The starting design was a nanobody modelled against a cyclase, which it met with both CDR and framework residues. Binding was predicted by computer throughout, as were the structures, and nothing was measured in an assay.

Target sequence: MSLETNKELIRRFYTEIDAGNIDALDELVDENYLDHSPAPFPGLEASGREGLKQEFRLFWEATPGTHRIEDQVAEGDKVVTRLLCSGTHTGDLPGIPATGNRMEMTATVIHRIENGRIAEKWSDKDVLAMLQQLGVIPAATR

Starting nanobody, numbered sequentially rather than by an antibody scheme: EVQLVESGGGVVQPGGSLRLSCVASRITVEDYDMAWYRQTPGNQRDWLATITPGGRTHYADSVKGRFTVSRDNAKNTVYLQMNSLRPEDTALYYCRDVDDDYWGQGTLVTVSS

The predicted pose of the binder on its target:
Amino acid sequence: MSLETNKELIRRFYTEIDAGNIDALDELVDENYLDHSPAPFPGLEASGREGLKQEFRLFWEATPGTHRIEDQVAEGDKVVTRLLCSGTHTGDLPGIPATGNRMEMTATVIHRIENGRIAEKWSDKDVLAMLQQLGVIPAATR
Amino acid sequence: EVQLVESGGGVVQPGGSLRLSCVASRITVEDYDMAWYRQTPGNQRDWLATITPGGRTHYADSVKGRFTVSRDNAKNTVYLQMNSLRPEDTALYYCRDVDDDYWGQGTLVTVSS
């Protein structure tokens, strides 16, 4: 697969999940998908493609929003995507009742592509900023 | 600057209904996430309902099925229809522009026998 084809797969992945088309992941993600950076909420234990679908259903319902791609680079079988994630907290997250607050969080995600499907993920996310915006952690003073 | 003016609060018996209005100026309510909150003394403001630009609505579990958020874009107004009111619904009710974080001054709802 070309580097551009790999980038296009990742762009399609974010387009589909932002549209709520979670079942599209059956075409885009390997059944044995491995996430090395699972969501930091208690009780959310995802395994494989089905675990990823469960995670996105939770966030789709709890924090409807979008993943805006700010930048992409690709090398070998990996794509790195720099994201601005945004949403509104209108459903409960584990341990965090809905606040109605707007959220924005930056993320950098590495996906490994195998046989035309997303096979692995590593990510770093600004969870501190998210928790501050939800009022779980006090905002930094300026 | 943005102004949000709530109205429609009052005294009502348990089981009764009220319709709150939020008239906005200097924003178009159709373009923003607009929400309702309420506050009792000594507590934080509780989120109740949101209506998005596309018209999708979201509700807190405590009011789902009893409260309905809607808007009239021609009047630049957001509504909260409150049915089956209970004494615990007694609070100061606020309208919010979520995207810009503007709040109205609130309208008082009292539910008492």
């Amino acid at each position: 697969m070309s580097l551009e084809t790999n980038k296009e797969l990742i762009r399609r992945f974010y387009t589909e999940i932002d549209a709520g088309n979670i079942d599209a992941l059956d075409e885009l993600v390997d059944e044995n998908y491995l996430d090395h950076s699972p969501a930091p909420f208690p009780g959310l234990e995802a395994s494989g493609r089905e675990g990823l679908k469960q995670e996105f259903r939770l966030f789709w319902e709890a924090t409807p929003g979008t993943h805006r791609i700010e930048d992409q680079v690709a090398e070998g079988d990996k794509v790195v995507t720099r994201l601005l994630c945004s949403g509104t907290h209108t459903g409960d997250l584990p341990g965090i009742p809905a606040t109605g607050n707007r959220m924005e969080m930056t993320a950098t995600v590495i996906h490994r592509i195998e046989n035309g499907r997303i096979a692995e993920k590593w990510s770093d996310k600004d969870v501190l900023a998210m928790l501050q915006q939800l009022g779980v952690i006090p905002a930094a003073t300026r | 600057e943005v102004q949000l003016v709530e109205s429609g609060g009052g005294v009502v018996q348990p089981g009764g209904s009220l319709r709150l209005s939020c008239v906005a100026s200097r924003i178009t309510v159709e373009d923003y996430d607009m929400a309702w909150y309420r506050q009792t003394p000594g507590n934080q403001r509780d989120w109740l309902a949101t209506i998005t630009p596309g018209g999708r609505t979201h509700y807190a579990d405590s009011v789902k099925g009893r409260f309905t958020v809607s808007r009239d874009n021609a009047k630049n107004t957001v509504y909260l229809q409150m049915n089956s009111l209970r004494p615990e619904d007694t609070a100061l009710y606020y309208c919010r522009d979520v995207d810009d974080d503007y709040w109205g001054q609130g309208t008082l709802v009292t539910v008492s026998s």

Framework W47 lay against target T90, A98, T99 and G100, and Y37 hydrogen-bonded to the backbone of target T99. In CDR1, D33 hydrogen-bonded to target T88, while H58 in CDR2 rested on target T90. In CDR3, R96, V98 and D99 met target N101 and R102. Framework D61 sat near the like charge of target D92. Each mutant was compared with the reference, the best design up to that point.

The first mutant carried T52→L in CDR2, where threonine had no steady contact with the target. The replacement was predicted to improve binding and was kept. Leucine reached target P64, a loop proline whose nonpolar ring probably suited the longer hydrocarbon side chain. Binder Y37 also gained a hydrogen bond to the backbone of target G100, and binder T50 settled against target T90.

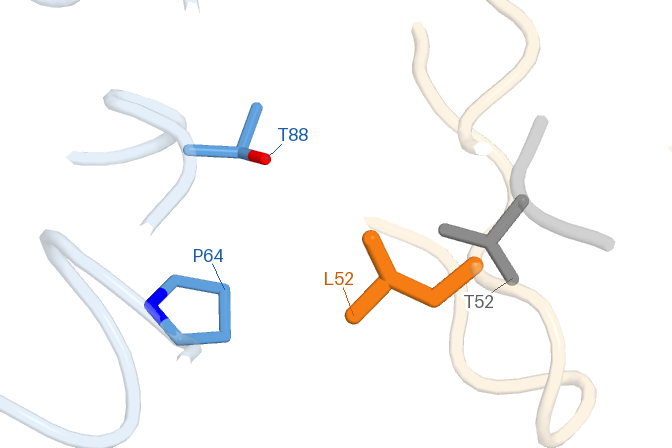
T52→L near target P64 and T88, with the old side chain in gray, the new one in orange and target residues in blue. In every panel, a dashed line is a polar contact in that particular model; the discussion ignores those that don't recur across predictions.

R96→S changed the CDR3 arginine that hydrogen-bonded to target N101. It was predicted to impair binding greatly. The mutant could not be placed reliably on the target, perhaps because serine was too short to reach N101.

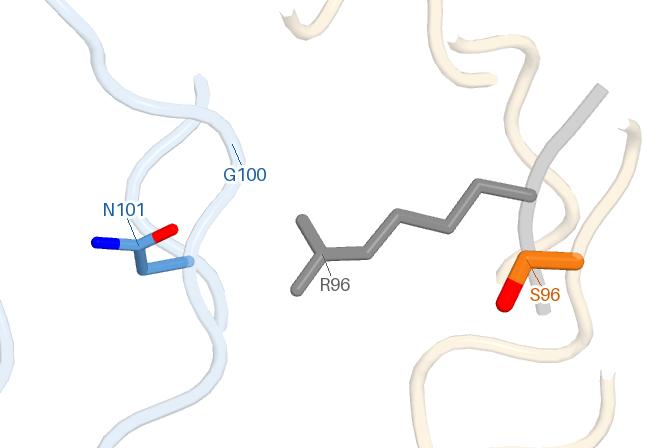
R96→S near target G100 and N101.

D33→K and V98→D were made together. In the reference, D33 hydrogen-bonded to target T88 and formed a salt bridge with target R102, against which V98 also lay. The pair was predicted to impair binding severely, and no dependable complex emerged. Lysine may have repelled R102, or aspartate may have been a poor substitute for a nonpolar contact, but the two effects were not separated.

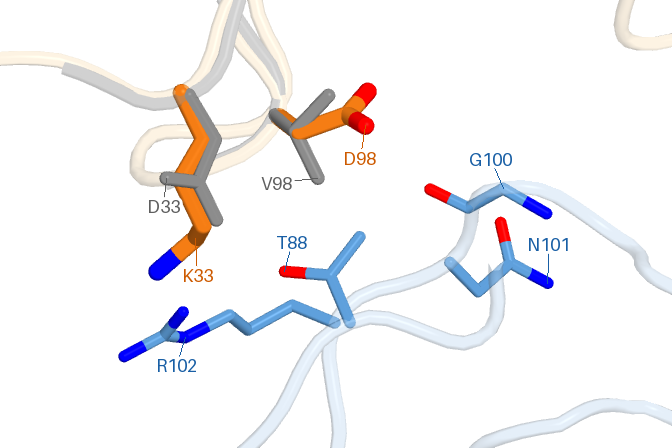
D33→K and V98→D, overlaid on the reference pose, near target T88, G100, N101 and R102.

R56→K altered a CDR2 arginine that rested on target W60, in a helix, and hydrogen-bonded to its backbone. Although the charge was preserved, the replacement was predicted to impair binding sharply. Lysine only grazed W60. Binder V98 gained contact with target N101, but the L52 contact with target P64 and the Y37 bond to target G100 were lost. Arginine's flat guanidinium group probably offered packing and hydrogen bonding that lysine could not reproduce.

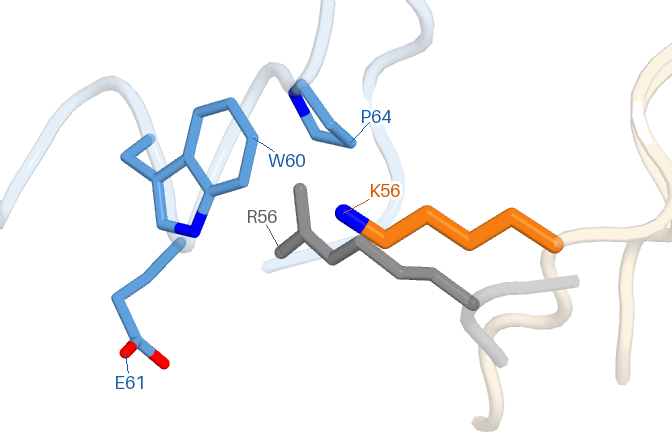
R56→K near target W60, E61 and P64.

T50→R replaced a small CDR2 residue that sat against target T90. Binding was predicted to be greatly impaired. The binder's position became uncertain, suggesting that a long, charged side chain did not fit there.

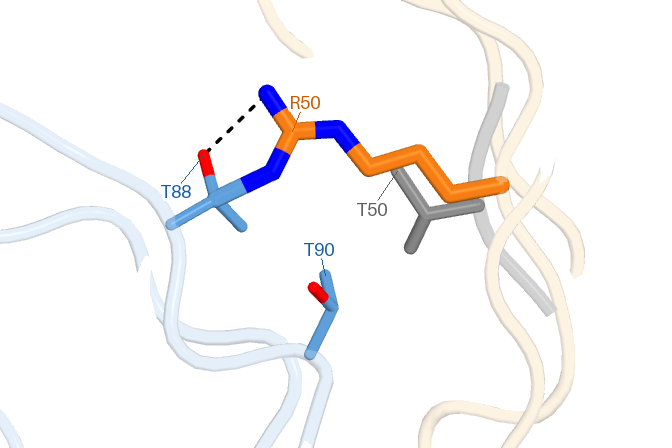
T50→R near target T88 and T90.

H58→F changed the CDR2 histidine, which by then touched target P64 and T90. This mutant was predicted to improve binding and became the reference. Phenylalanine retained both contacts and added target E61. Its larger, less polar ring probably covered the surface between the helix and the loops more fully.

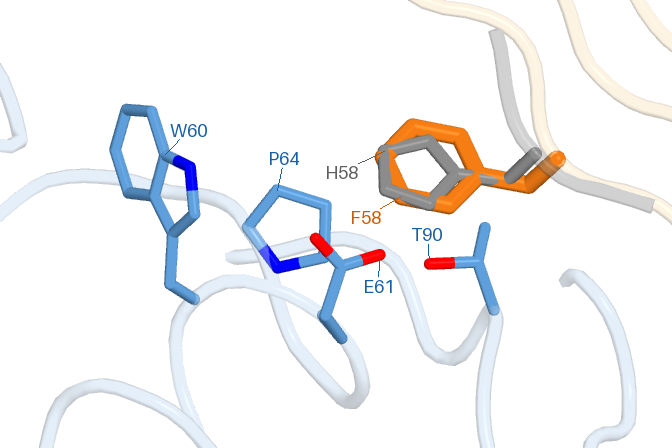
H58→F near target W60, E61, P64 and T90.

F58→I exchanged that ring, with its contacts to target E61, P64 and T90, for a branched side chain. The exchange was predicted to impair binding heavily and left no trustworthy pose. Hydrophobicity alone therefore seemed insufficient at this position.

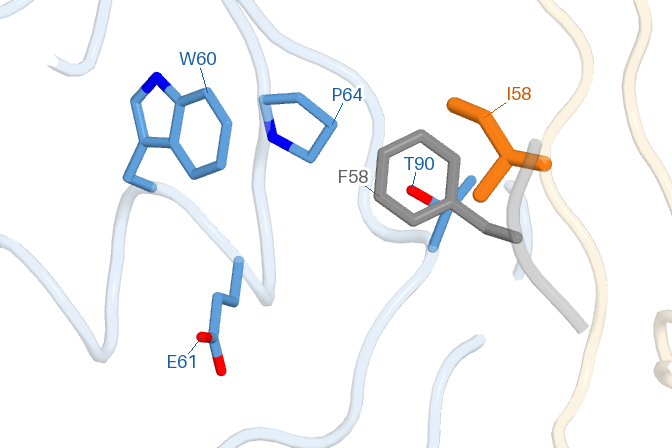
F58→I near target W60, E61, P64 and T90.

R56→K was then tested alongside F58. Here the arginine formed a salt bridge with target E61 in addition to its two interactions with target W60. The prediction was again that binding would be greatly impaired. Lysine held no stable contact, and binder L52 came away from target P64, which suggested that arginine also steadied the neighbouring part of CDR2.

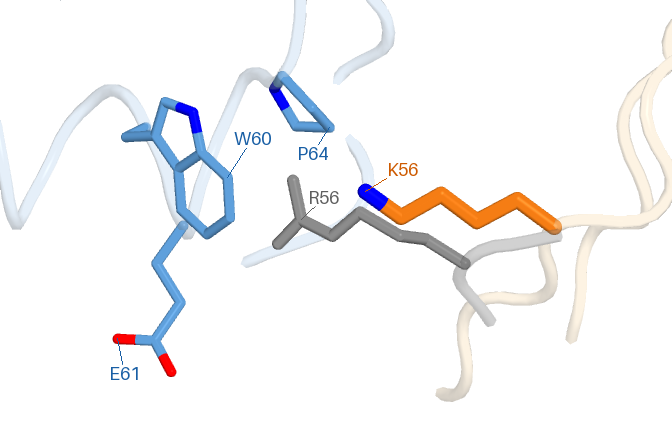
R56→K in the F58 background, near target W60, E61 and P64.

F58→V put a smaller residue in place of the ring spanning target E61, P64 and T90. It was predicted to impair binding severely. As with isoleucine, no reliable pose was found, and valine probably lacked the reach and flat face to cover that patch.

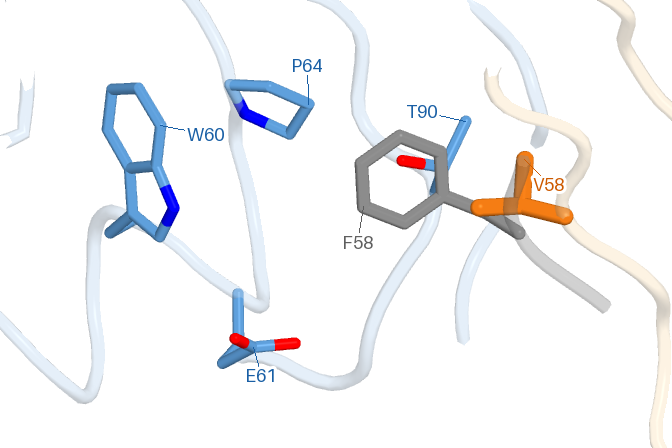
F58→V near target W60, E61, P64 and T90.

L52→V and V98→F shortened the residue touching target P64 and enlarged the one touching target R102. Together they were predicted to impair binding greatly. The arrangement of the complex was unresolved. Valine may have fallen short of P64, or phenylalanine may have crowded R102, but neither replacement was tested alone.

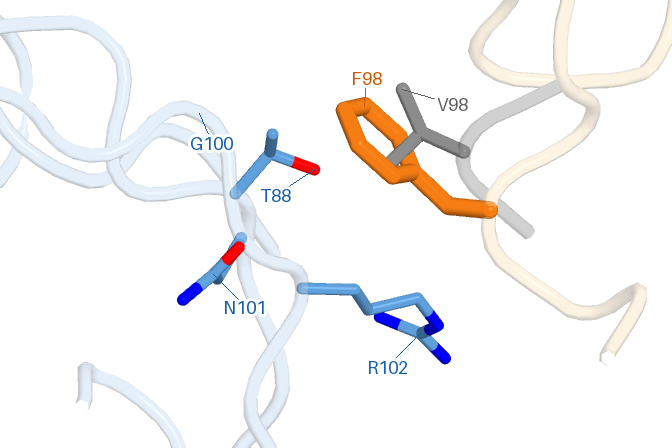
V98→F near target T88, G100, N101 and R102.

D33→V was combined with T57→L. The aspartate hydrogen-bonded to target T88, whereas the CDR2 threonine had no lasting target contact. The combination was predicted to improve binding, and both replacements were carried forward. V33 only brushed T88 and L57 made no steady contact, so the contacts did not explain the gain, nor could it be assigned to either replacement.

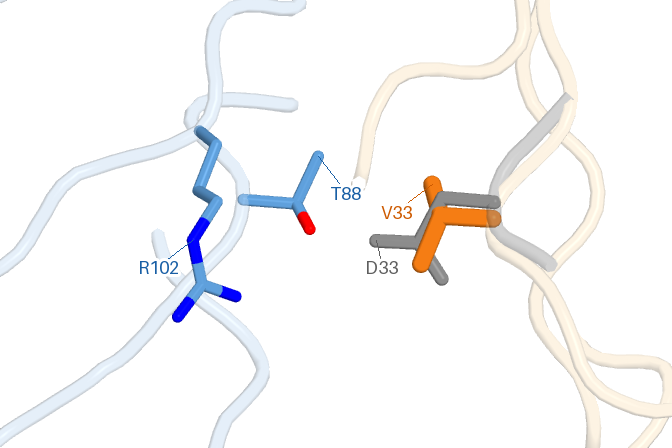
D33→V near target T88 and R102.

R96→D reversed the charge of the residue that hydrogen-bonded to target N101. Binding was predicted to be severely impaired, and the binder could not be positioned with confidence. Like serine, aspartate was much shorter than arginine, consistent with a need for a long hydrogen-bond donor.

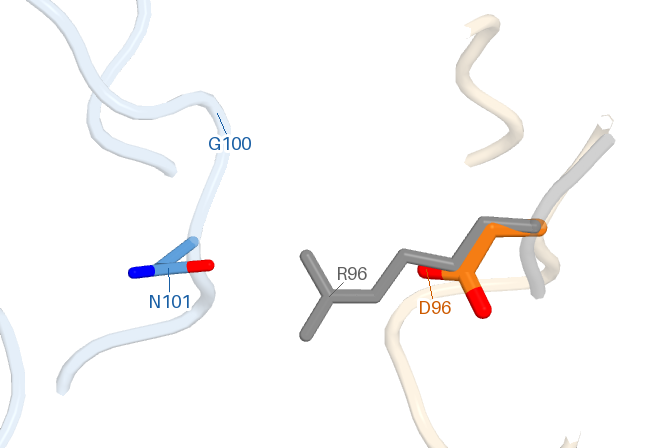
R96→D, overlaid on the reference pose, near target G100 and N101.

R56→S removed most of the side chain that engaged target W60 and E61. This was predicted to impair binding sharply. Serine, probably too short for either partner, made no persistent contact, and binder F58 also lost touch with E61.

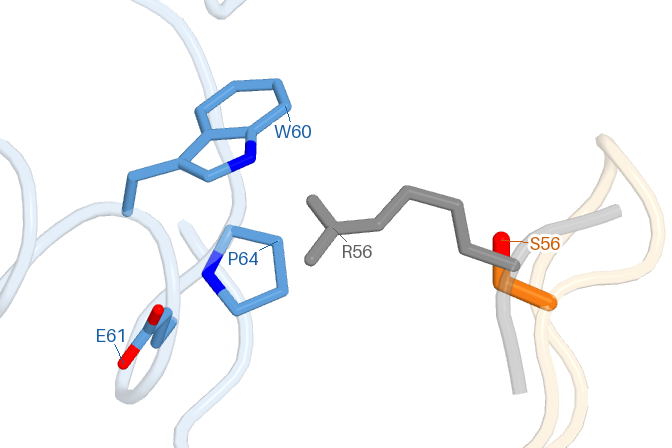
R56→S near target W60, E61 and P64.

R56→K was next paired with F58→Y, changing both the arginine on target W60 and E61 and the ring on target E61, P64 and T90. The double mutant was predicted to impair binding, though less drastically than the earlier lysine mutants. K56 scarcely met W60, while Y58 kept P64 and T90 but not E61. Losing arginine was a plausible cause, and tyrosine's own effect was not isolated.

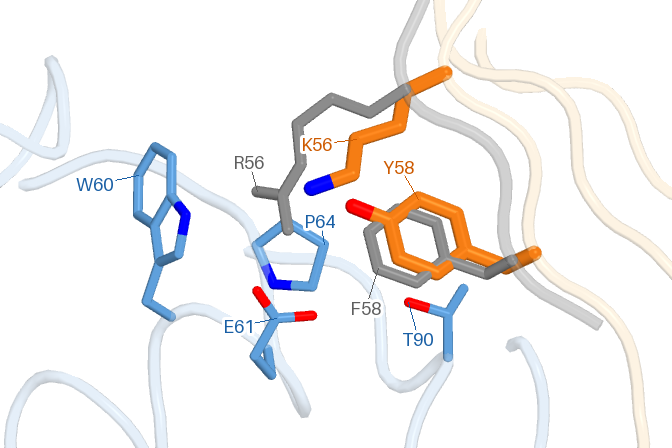
F58→Y and R56→K near target W60, E61, P64 and T90.

R56→Q substituted a neutral amide for the group that lay on target W60, bonded to its backbone and paired with target E61. It was predicted to impair binding greatly. Glutamine formed no steady contact, and binder F58 again lost E61. Neither polarity nor positive charge alone appeared able to stand in for arginine.

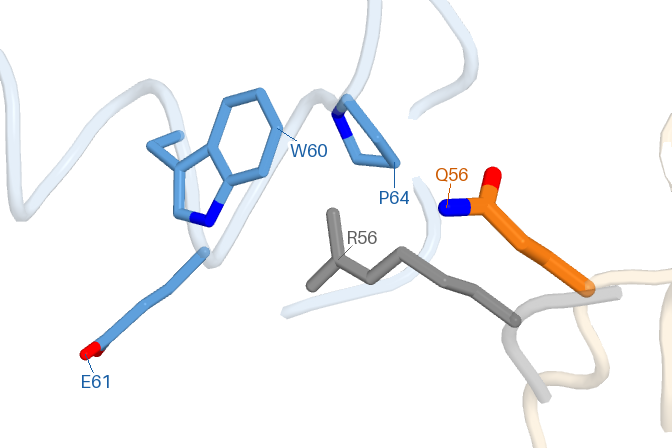
R56→Q near target W60, E61 and P64.

The best design overall carried D33→V, T52→L, T57→L and H58→F. It was predicted to improve binding greatly over the start, and its interface was modelled with confidence.

Final sequence: EVQLVESGGGVVQPGGSLRLSCVASRITVEDYVMAWYRQTPGNQRDWLATILPGGRLFYADSVKGRFTVSRDNAKNTVYLQMNSLRPEDTALYYCRDVDDDYWGQGTLVTVSS

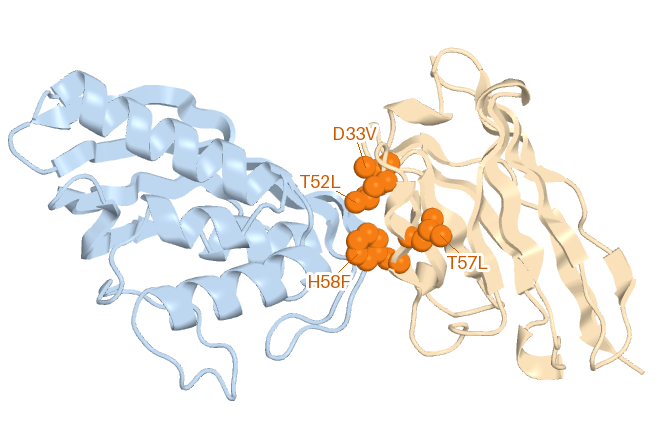
The final complex, with the target in pale blue, the binder in pale orange and side chains that differ from the start as orange spheres.

For this target, the predictions favored arginine at binder position 56 to engage target W60 and E61, leucine at 52 against target P64, and an aromatic ring at 58, with phenylalanine the best supported, across target E61, P64 and T90. They also favored a compact threonine at 50 beside target T90 and arginine at 96 to reach target N101. Binder Y37 and W47, never varied, held the target backbone at T99 and G100 and the surface around T90 and A98, while V98 lay against target R102. The hydrogen bond from binder position 33 appeared dispensable. The predictions argued against lysine, serine or glutamine at 56, branched aliphatic residues at 58, a long charged residue at 50 and short side chains at 96.